Client: My target is PSF2 from Debaryomyces hansenii, a subunit of the GINS DNA replication complex.

Target: MVLPAHLQNSLMPSEVSFLAENEYITILPRYSMKKLELIGTKVPTLRGMRREKIPIWIAVILKSQDKCNIVPPEWLNLIYLKEKYEEELKQPHKFSVLPWNWLEISKILLNKAADDLSDPTHQLRSIIQDLREIRLVKSRKGLKELNESNIQLDGLSLLEINELRPFVLTVMNKLRQLHESVNTKTDRGTGNDQDDDMYHDVSDNE

Starting 90-residue minibinder: SQWESLEQKTERVFDLFEDDSPEFLDEAEDLLDDMEDFKDNTEDEIADLKRRAGGSKRLKMLLEISQMMLGVNRFVYQMIQVLIRYKNHQ

In silico complex, binder last:
Amino acid sequence: MVLPAHLQNSLMPSEVSFLAENEYITILPRYSMKKLELIGTKVPTLRGMRREKIPIWIAVILKSQDKCNIVPPEWLNLIYLKEKYEEELKQPHKFSVLPWNWLEISKILLNKAADDLSDPTHQLRSIIQDLREIRLVKSRKGLKELNESNIQLDGLSLLEINELRPFVLTVMNKLRQLHESVNTKTDRGTGNDQDDDMYHDVSDNE
Amino acid sequence: SQWESLEQKTERVFDLFEDDSPEFLDEAEDLLDDMEDFKDNTEDEIADLKRRAGGSKRLKMLLEISQMMLGVNRFVYQMIQVLIRYKNHQ
Repeated sequence: MVLPAHLQNSLMPSEVSFLAENEYITILPRYSMKKLELIGTKVPTLRGMRREKIPIWIAVILKSQDKCNIVPPEWLNLIYLKEKYEEELKQPHKFSVLPWNWLEISKILLNKAADDLSDPTHQLRSIIQDLREIRLVKSRKGLKELNESNIQLDGLSLLEINELRPFVLTVMNKLRQLHESVNTKTDRGTGNDQDDDMYHDVSDNE
Repeated sequence: SQWESLEQKTERVFDLFEDDSPEFLDEAEDLLDDMEDFKDNTEDEIADLKRRAGGSKRLKMLLEISQMMLGVNRFVYQMIQVLIRYKNHQ
């Protein structure tokens, strides 16, 4: 279950992380702060001890300067995530509902604001990894099975879609090779050639 | 081959999404149309293969490959739909 090193260094995770950092998050400023005049964004005057919503990338900067505490999203806790994990177990063909960028936001906050989270970080990382793994296993199983059941992917996050990309393309390539192998014999088409098609000899007697 | 075309287009559409390219939505919709055509063509081929595959190992293998291709086609179709919905909601 280990991705090759070149996939681990893919540009895709950094691009998804950039999109997640423009999402808004609630902070609690420790001090009143004058409005920030930043290129491409407007941050209003922040008032000490009043909750404010700002882009995550700004929140992380202020957190690193010890100027605010981050208010964790209501879903980023052990109770909620364990309930979602149980839902995943009960639904073999669909995914539980999670916020669009749940995995991306989790990574940012665990790395940059762990002390503001309501639960021990090692337990949060563990349940997030368990949830990520069960959803990946479910996706792979849905991709490889030749059954009537249709997996529904509309609950996957963008990062999870991105993680499935190399698996999907590999399977498509393998199926192309298999199809070409079987059809190469079919391309000879006529029974006039000295090349025997083993399948012809078997079909008449069975 | 239709499948090879789908494979190439799928990779290109993923790259267009990743690069935030303005062509993404148009090319993703074209890919979905091609995947619908593939589904229809392949369902017809599967029906014909089922009628013919009773004694031939080669035809049974081709039937299995075609069925797997339909499954993967449906899976990728849904992946593209998720990406389209994301772009349309931004």

Where does the binder sit?

Consultant: Its helices 1 and 3 lie along a largely helical, hydrophobic surface that includes target L158, I161, M172 and L175, with R165 and R176 supplying charge. All structures and outcomes here are computed predictions, with no experiments behind them.

Client: The first trial is D20N, in a binder loop with no stable target contact.

Consultant: Predicted binding is about the same. N20 also stays clear of the target, so this charge probably matters little. The starting design remains the reference, the best design so far, on which each trial builds.

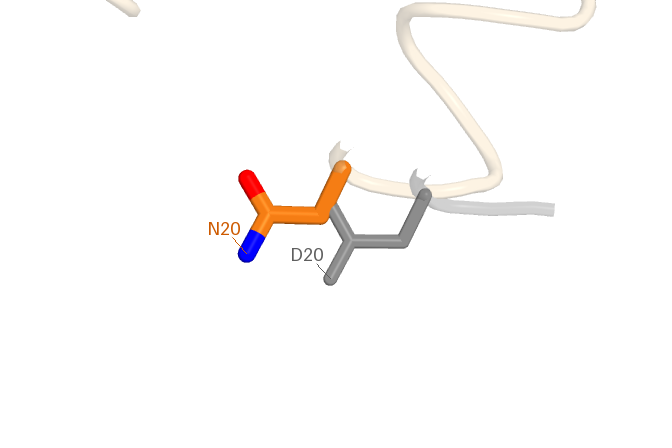
D20N, with no target residue near enough to draw; close-ups show old side chains in gray, new ones in orange and target residues in blue. The close-ups each come from a single predicted structure, whose polar contacts are dashed; the discussion ignores those that don't recur across predictions.

Client: What about E18Q and R58L? On helix 1, E18 forms a salt bridge with target R165; on helix 3, R58 hydrogen-bonds to target T186.

Consultant: The pair is a comparable predicted binder and is not kept. Q18 hydrogen-bonds to R165, while L58 rests against target K185, D195 and Y199. The new contacts may simply offset the old.

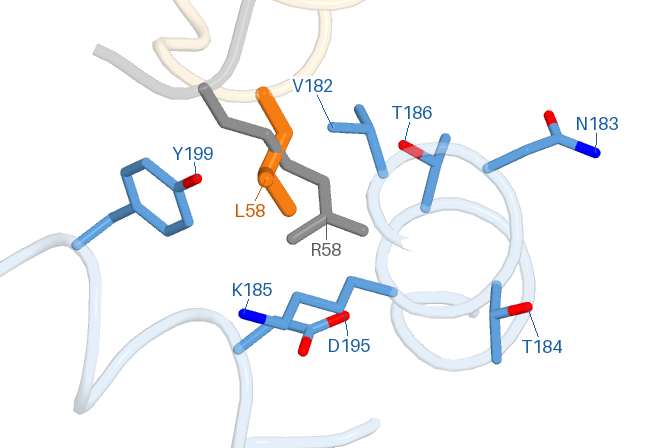
R58L, with target K185, T186, D195 and Y199.

Client: And M79L? This helix 3 methionine nestles against target I161, L164 and V168.

Consultant: Predicted binding holds level, so M79 stays. Leucine meets target L153 and I161, suggesting that this nonpolar patch accepts either shape.

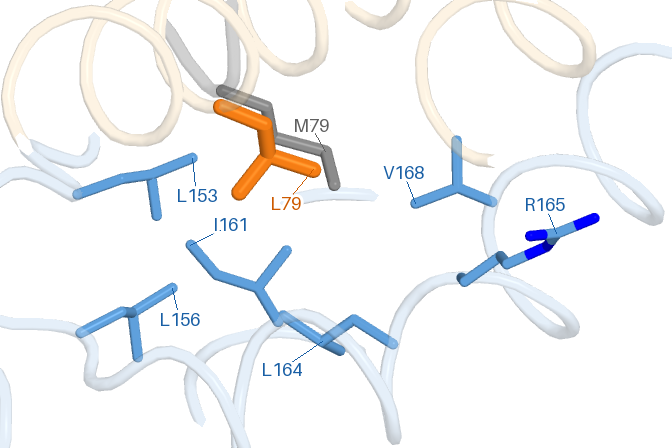
M79L among target L153, I161, L164 and V168.

Client: Next come E7K, R58L and M61I. Helix 1's E7 pairs with target R176, R58 meets target T186, and helix 3's M61 touches target V182 and Y199.

Consultant: The prediction hardly moves, and the reference stands. K7 loses the salt bridge, but binder E4 forms one with R176, perhaps compensating. L58 and I61 both reach target M198.

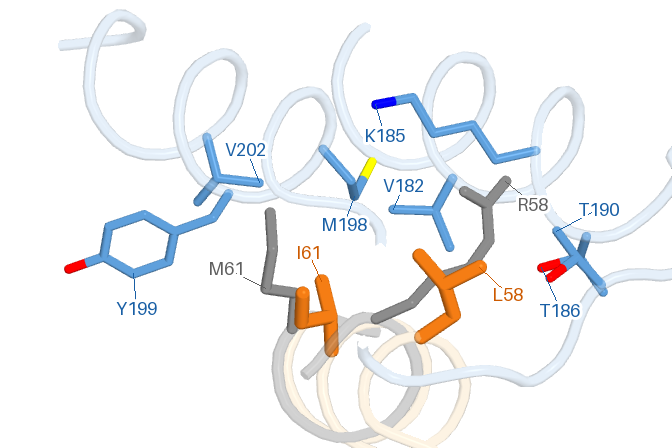
R58L and M61I, with target V182, K185, T190 and M198.

Client: How about K57Y, I65G and Y86L on helix 3? K57 has no lasting contact, I65 touches target L178, H179 and V182, and Y86 touches target L19, W100 and L158.

Consultant: This is predicted to bind about as tightly, and nothing carries forward. G65 loses its contacts, L86 retains W100 and L158, and Y57 reaches the target's tail around G191. Gains could be masking losses.

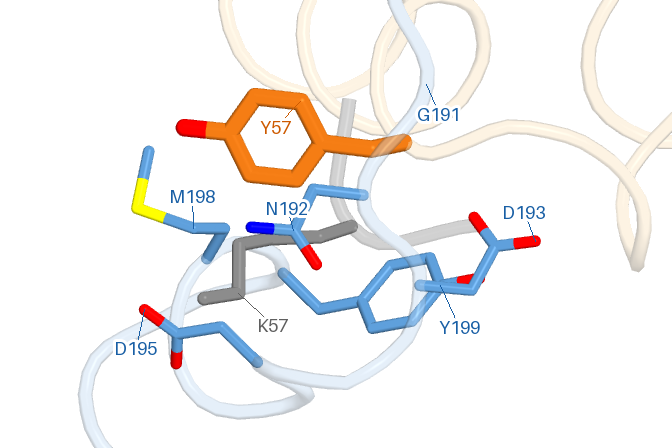
K57Y, with target G191, N192, D193 and M198.

Client: What of W3F with Y86I? Helix 1's W3 lies against target M172, L175 and R176, hydrogen-bonding to the M172 backbone. Y86 sits by target L19, W100 and L158.

Consultant: This design is predicted to bind more tightly and becomes the reference. F3 keeps the same neighbors without the hydrogen bond, and I86 keeps W100 and L158. Smaller hydrophobic groups may seat the helices better, though this trial cannot divide the credit.

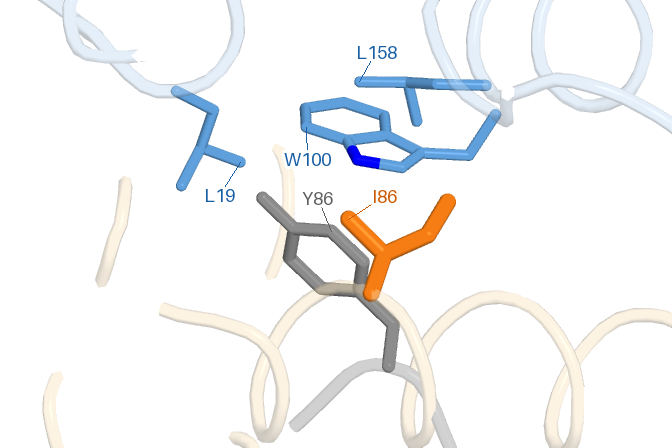
Y86I beside target L19, W100 and L158.

Client: And H89M, near the end of helix 3, where histidine has no consistent partner?

Consultant: Predicted binding is essentially unchanged, so H89 stays. Methionine reaches target W100, but this peripheral contact apparently adds little.

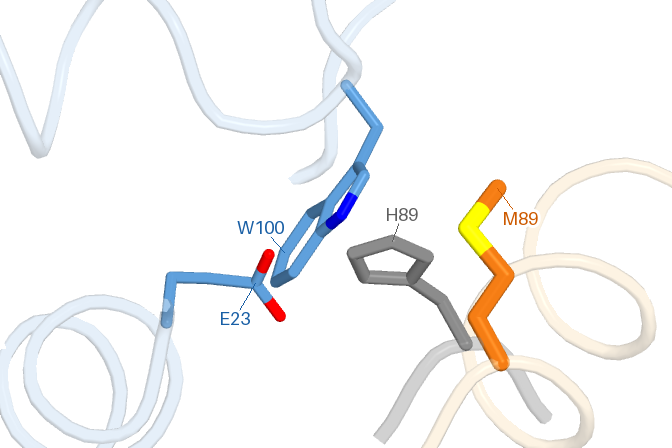
H89M, with target E23 and W100.

Client: What does E18S do to the design, given glutamate's salt bridge with target R165?

Consultant: It gives a similar predicted binder and is set aside. Serine only grazes target M12, E15 and R165, which suggests that the bridge is dispensable.

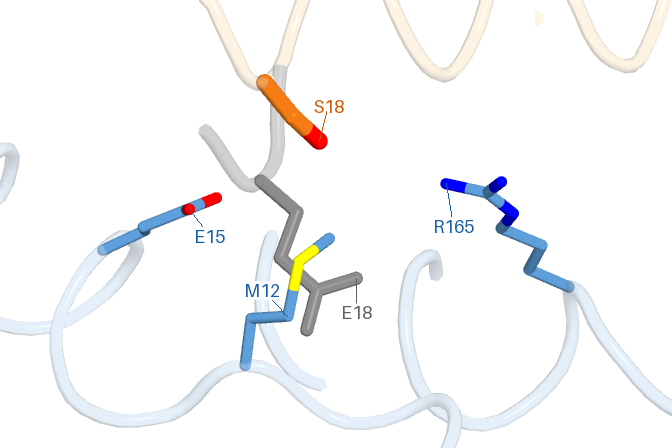
E18S, with target M12, E15 and R165.

Client: Consider S66N and M68L on helix 3. S66 has no regular contact; M68 touches target L146 and L175, and its backbone hydrogen-bonds to target N147.

Consultant: There is no appreciable predicted difference, and neither is kept. N66 brushes target H179, while L68 preserves methionine's partners, probably making it a conservative swap.

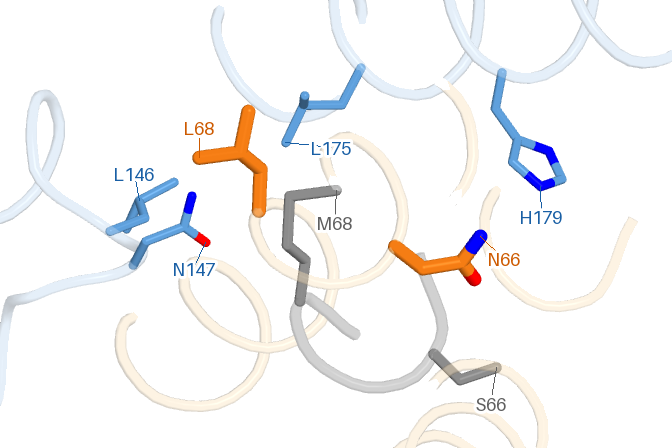
M68L and S66N, with target L146, N147, L175 and H179.

Client: How does E18W fare, replacing that glutamate paired with target R165?

Consultant: It is a better predicted binder and the new reference. W18 lies against target V16, L158 and N162 and hydrogen-bonds to N162. Its broad ring, with an NH donor, likely covers surface that glutamate, glutamine and serine cannot.

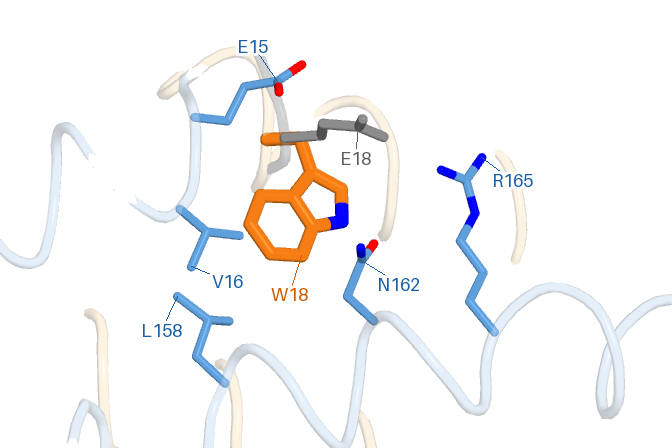
E18W, with target V16, L158, N162 and R165.

Client: Now take L6F on helix 1, with L62W and G71V on helix 3. L6 skims target M172, L62 touches target V182, and G71 scarcely reaches target L146.

Consultant: The combination is predicted to bind far more weakly and is dropped. F6 remains marginal, W62 adds target N183, and V71 meets target L146 and N147, while binder W18 loses its hydrogen bond. Added bulk may shift the helices, but no single change can be blamed.

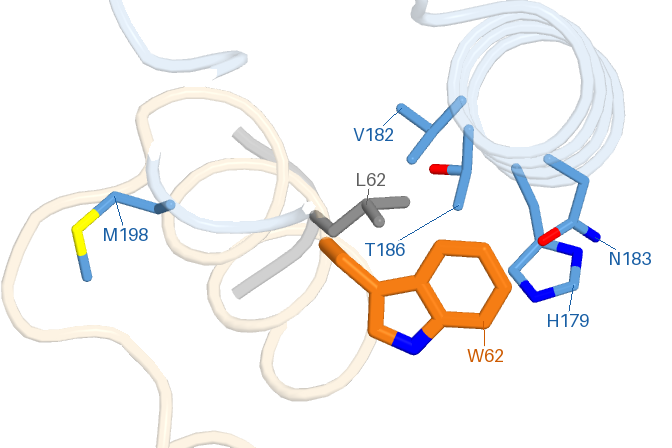
L62W, with target H179, V182 and N183.

Client: What about R52Y, M68I and R74N? Helix 2's R52 is off the interface, M68 touches target L146 and L175, and helix 3's R74 meets target N150 and hydrogen-bonds to the S149 backbone.

Consultant: That makes a poorer predicted binder, so the reference holds. Y52 stays clear, I68 keeps the same neighbors, and N74 touches target E148 instead. Losing arginine's reach or introducing a beta-branched residue into the helix could explain it.

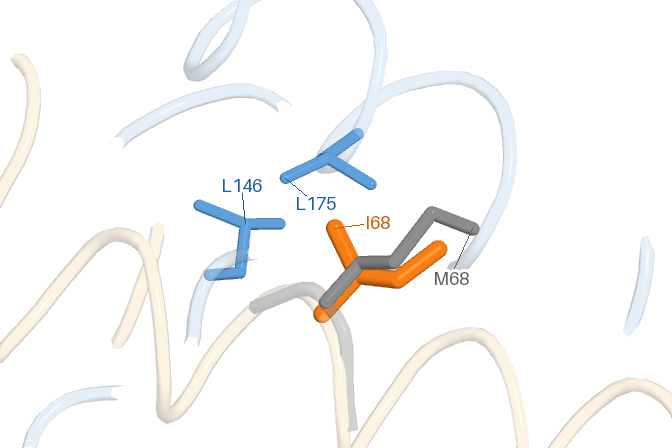
M68I beside target L146 and L175.

Client: And R58L, L59D and M68Q, all on helix 3? Here R58 only brushes target V182, T186 and Y199, L59 has no stable partner, and M68 touches target L146 and L175.

Consultant: Together they are predicted to bind more tightly, and all enter the reference. L58 rests on target K185, T186 and G191; D59 makes no lasting contact. Q68 retains L175, and its backbone hydrogen-bonds to target N147. Earlier combinations containing R58L show no gain, and the contacts leave the cause unclear.

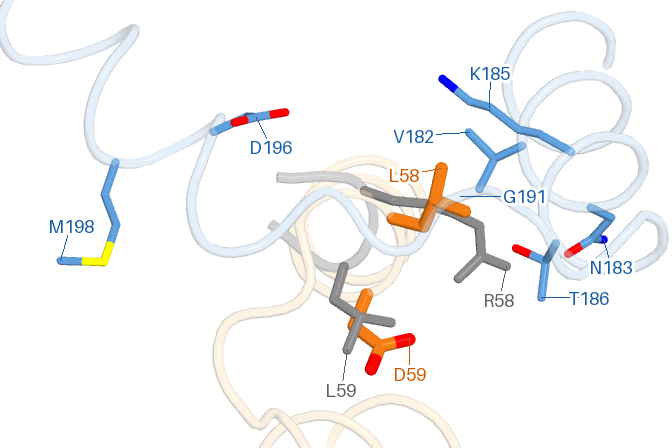
R58L and L59D, with target K185, T186 and G191.

Client: What happens with F14L? This helix 1 ring lies against target R165.

Consultant: It is predicted to bind slightly more weakly, so F14 stays. Leucine still touches R165, but an aromatic face probably suits arginine's flat, charged group better.

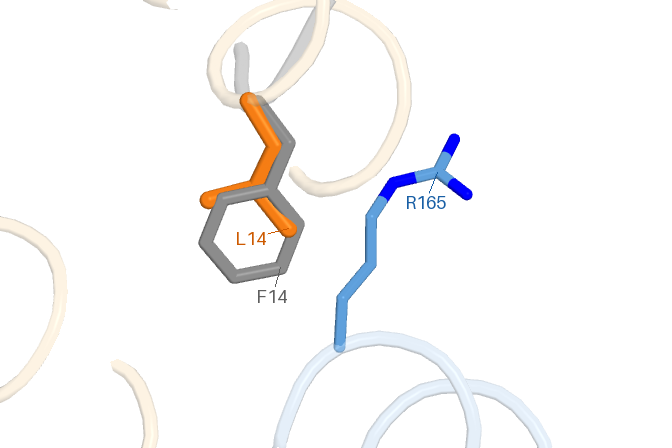
F14L beside target R165.

Client: Suppose I86Y restores tyrosine where isoleucine touches target W100 and L158.

Consultant: The reversal is a poorer predicted binder, and I86 stays. Tyrosine regains target L19, so extra contact alone is no guide. This isolates a preference for isoleucine over tyrosine, perhaps because a compact, nonpolar group fits more easily.

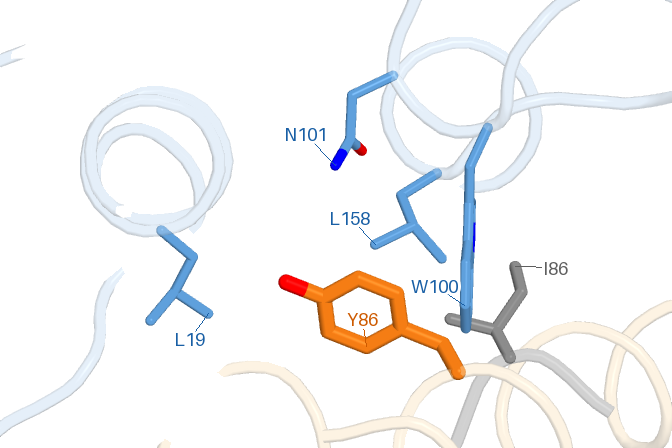
I86Y, with target L19, W100 and L158.

Client: How about G55V, G71Y and V72A? Loop residue G55 is off the interface, G71 grazes target L146, and helix 3's V72 sits among target L146, V171, M172 and L175.

Consultant: Predicted binding comes out about even, leaving the reference in place. V55 stays clear and A72 loses most contact, while Y71 spreads along target L146 to S149, hydrogen-bonding to S149 and the G142 backbone. Tyrosine may repay what alanine gives up.

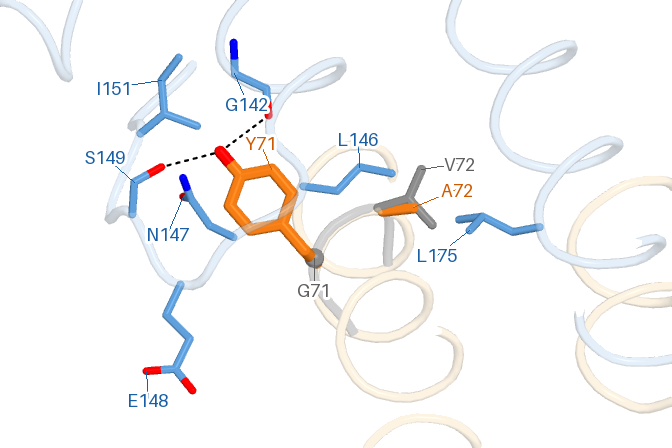
G71Y and V72A, with target G142, L146, S149 and L175.

Client: What of W18D, Q68K and V72L? W18 engages target L158 and N162, Q68 meets target N147 and L175, and V72 occupies that hydrophobic patch.

Consultant: This set is predicted to bind more weakly and is discarded. K68 and L72 keep their predecessors' partners. D18 trades the ring's contacts for a salt bridge to target R165, while binder D15 loses its own. Removing tryptophan is a plausible cause, though it is not isolated.

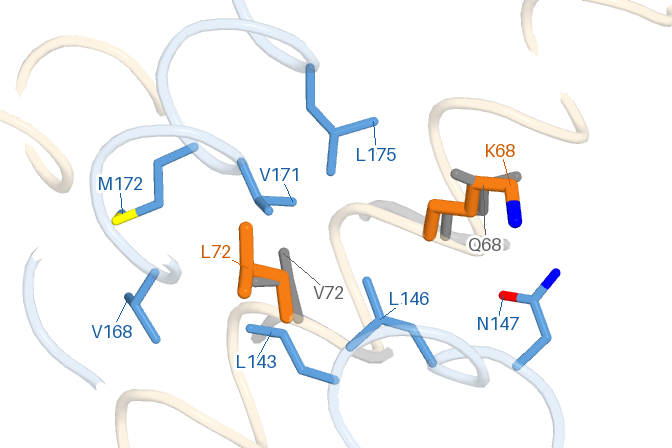
V72L and Q68K, with target L146, N147, V171, M172 and L175.

Client: And W18D with V82I? W18 covers target L158 and N162, and helix 3's V82 touches target I161.

Consultant: The result is a poorer predicted binder, and neither change is kept. I82 adds target L153. D18 again pairs with target R165 as binder D15 lets go, and it sits near the like-charged target E15. Both trials with W18D point toward the lost ring, without proving it.

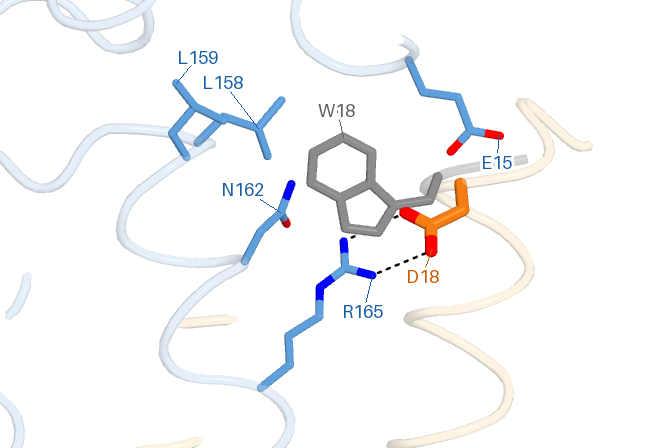
W18D, with target E15, L158, N162 and R165.

Client: Which design is best overall?

Consultant: The one carrying W3F, E18W, R58L, L59D, M68Q and Y86I. It is predicted to bind far more tightly than the start, with a confidently modelled interface.

Final sequence: SQFESLEQKTERVFDLFWDDSPEFLDEAEDLLDDMEDFKDNTEDEIADLKRRAGGSKLDKMLLEISQQMLGVNRFVYQMIQVLIRIKNHQ

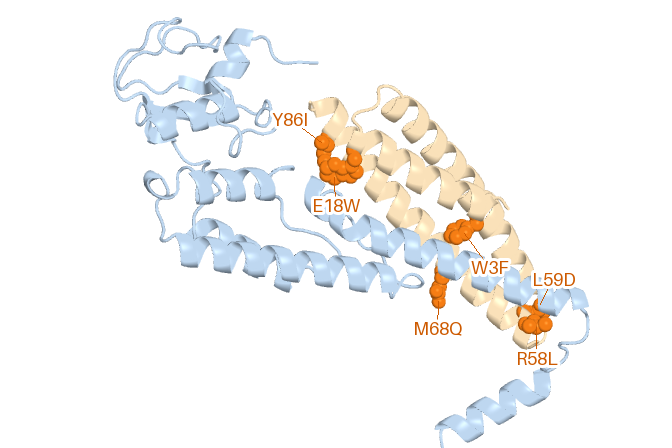
The final complex, with the target pale blue, the binder pale orange and side chains that differ from the start as orange spheres.

Client: So what does this target want from a binder?

Consultant: The predictions favor a long hydrophobic face across two helices. Binder F3, M69 and V72 surround target L175, F75 and M79 cover target L164 and V168, and V82 and L83 meet target I161. Polar contacts flank it: binder E7 and D15 pair with target R176 and R165, while binder R74 and Q78 hydrogen-bond to the backbone of target I151. Several of these positions are never varied, so their roles rest on contacts alone.

The clearest predicted preferences are tryptophan at binder position 18, against target L158 and N162, and isoleucine over tyrosine at 86, against target W100 and L158. Phenylalanine at 14 has a slight edge over leucine, and L58, D59 and Q68 are favored as a group.

The predictions argue against the combinations placing aspartate at 18, against enlarging 6, 62 and 71 together, and against combining R52Y, M68I and R74N. New contacts with the target's tail are not by themselves a sign of tighter predicted binding.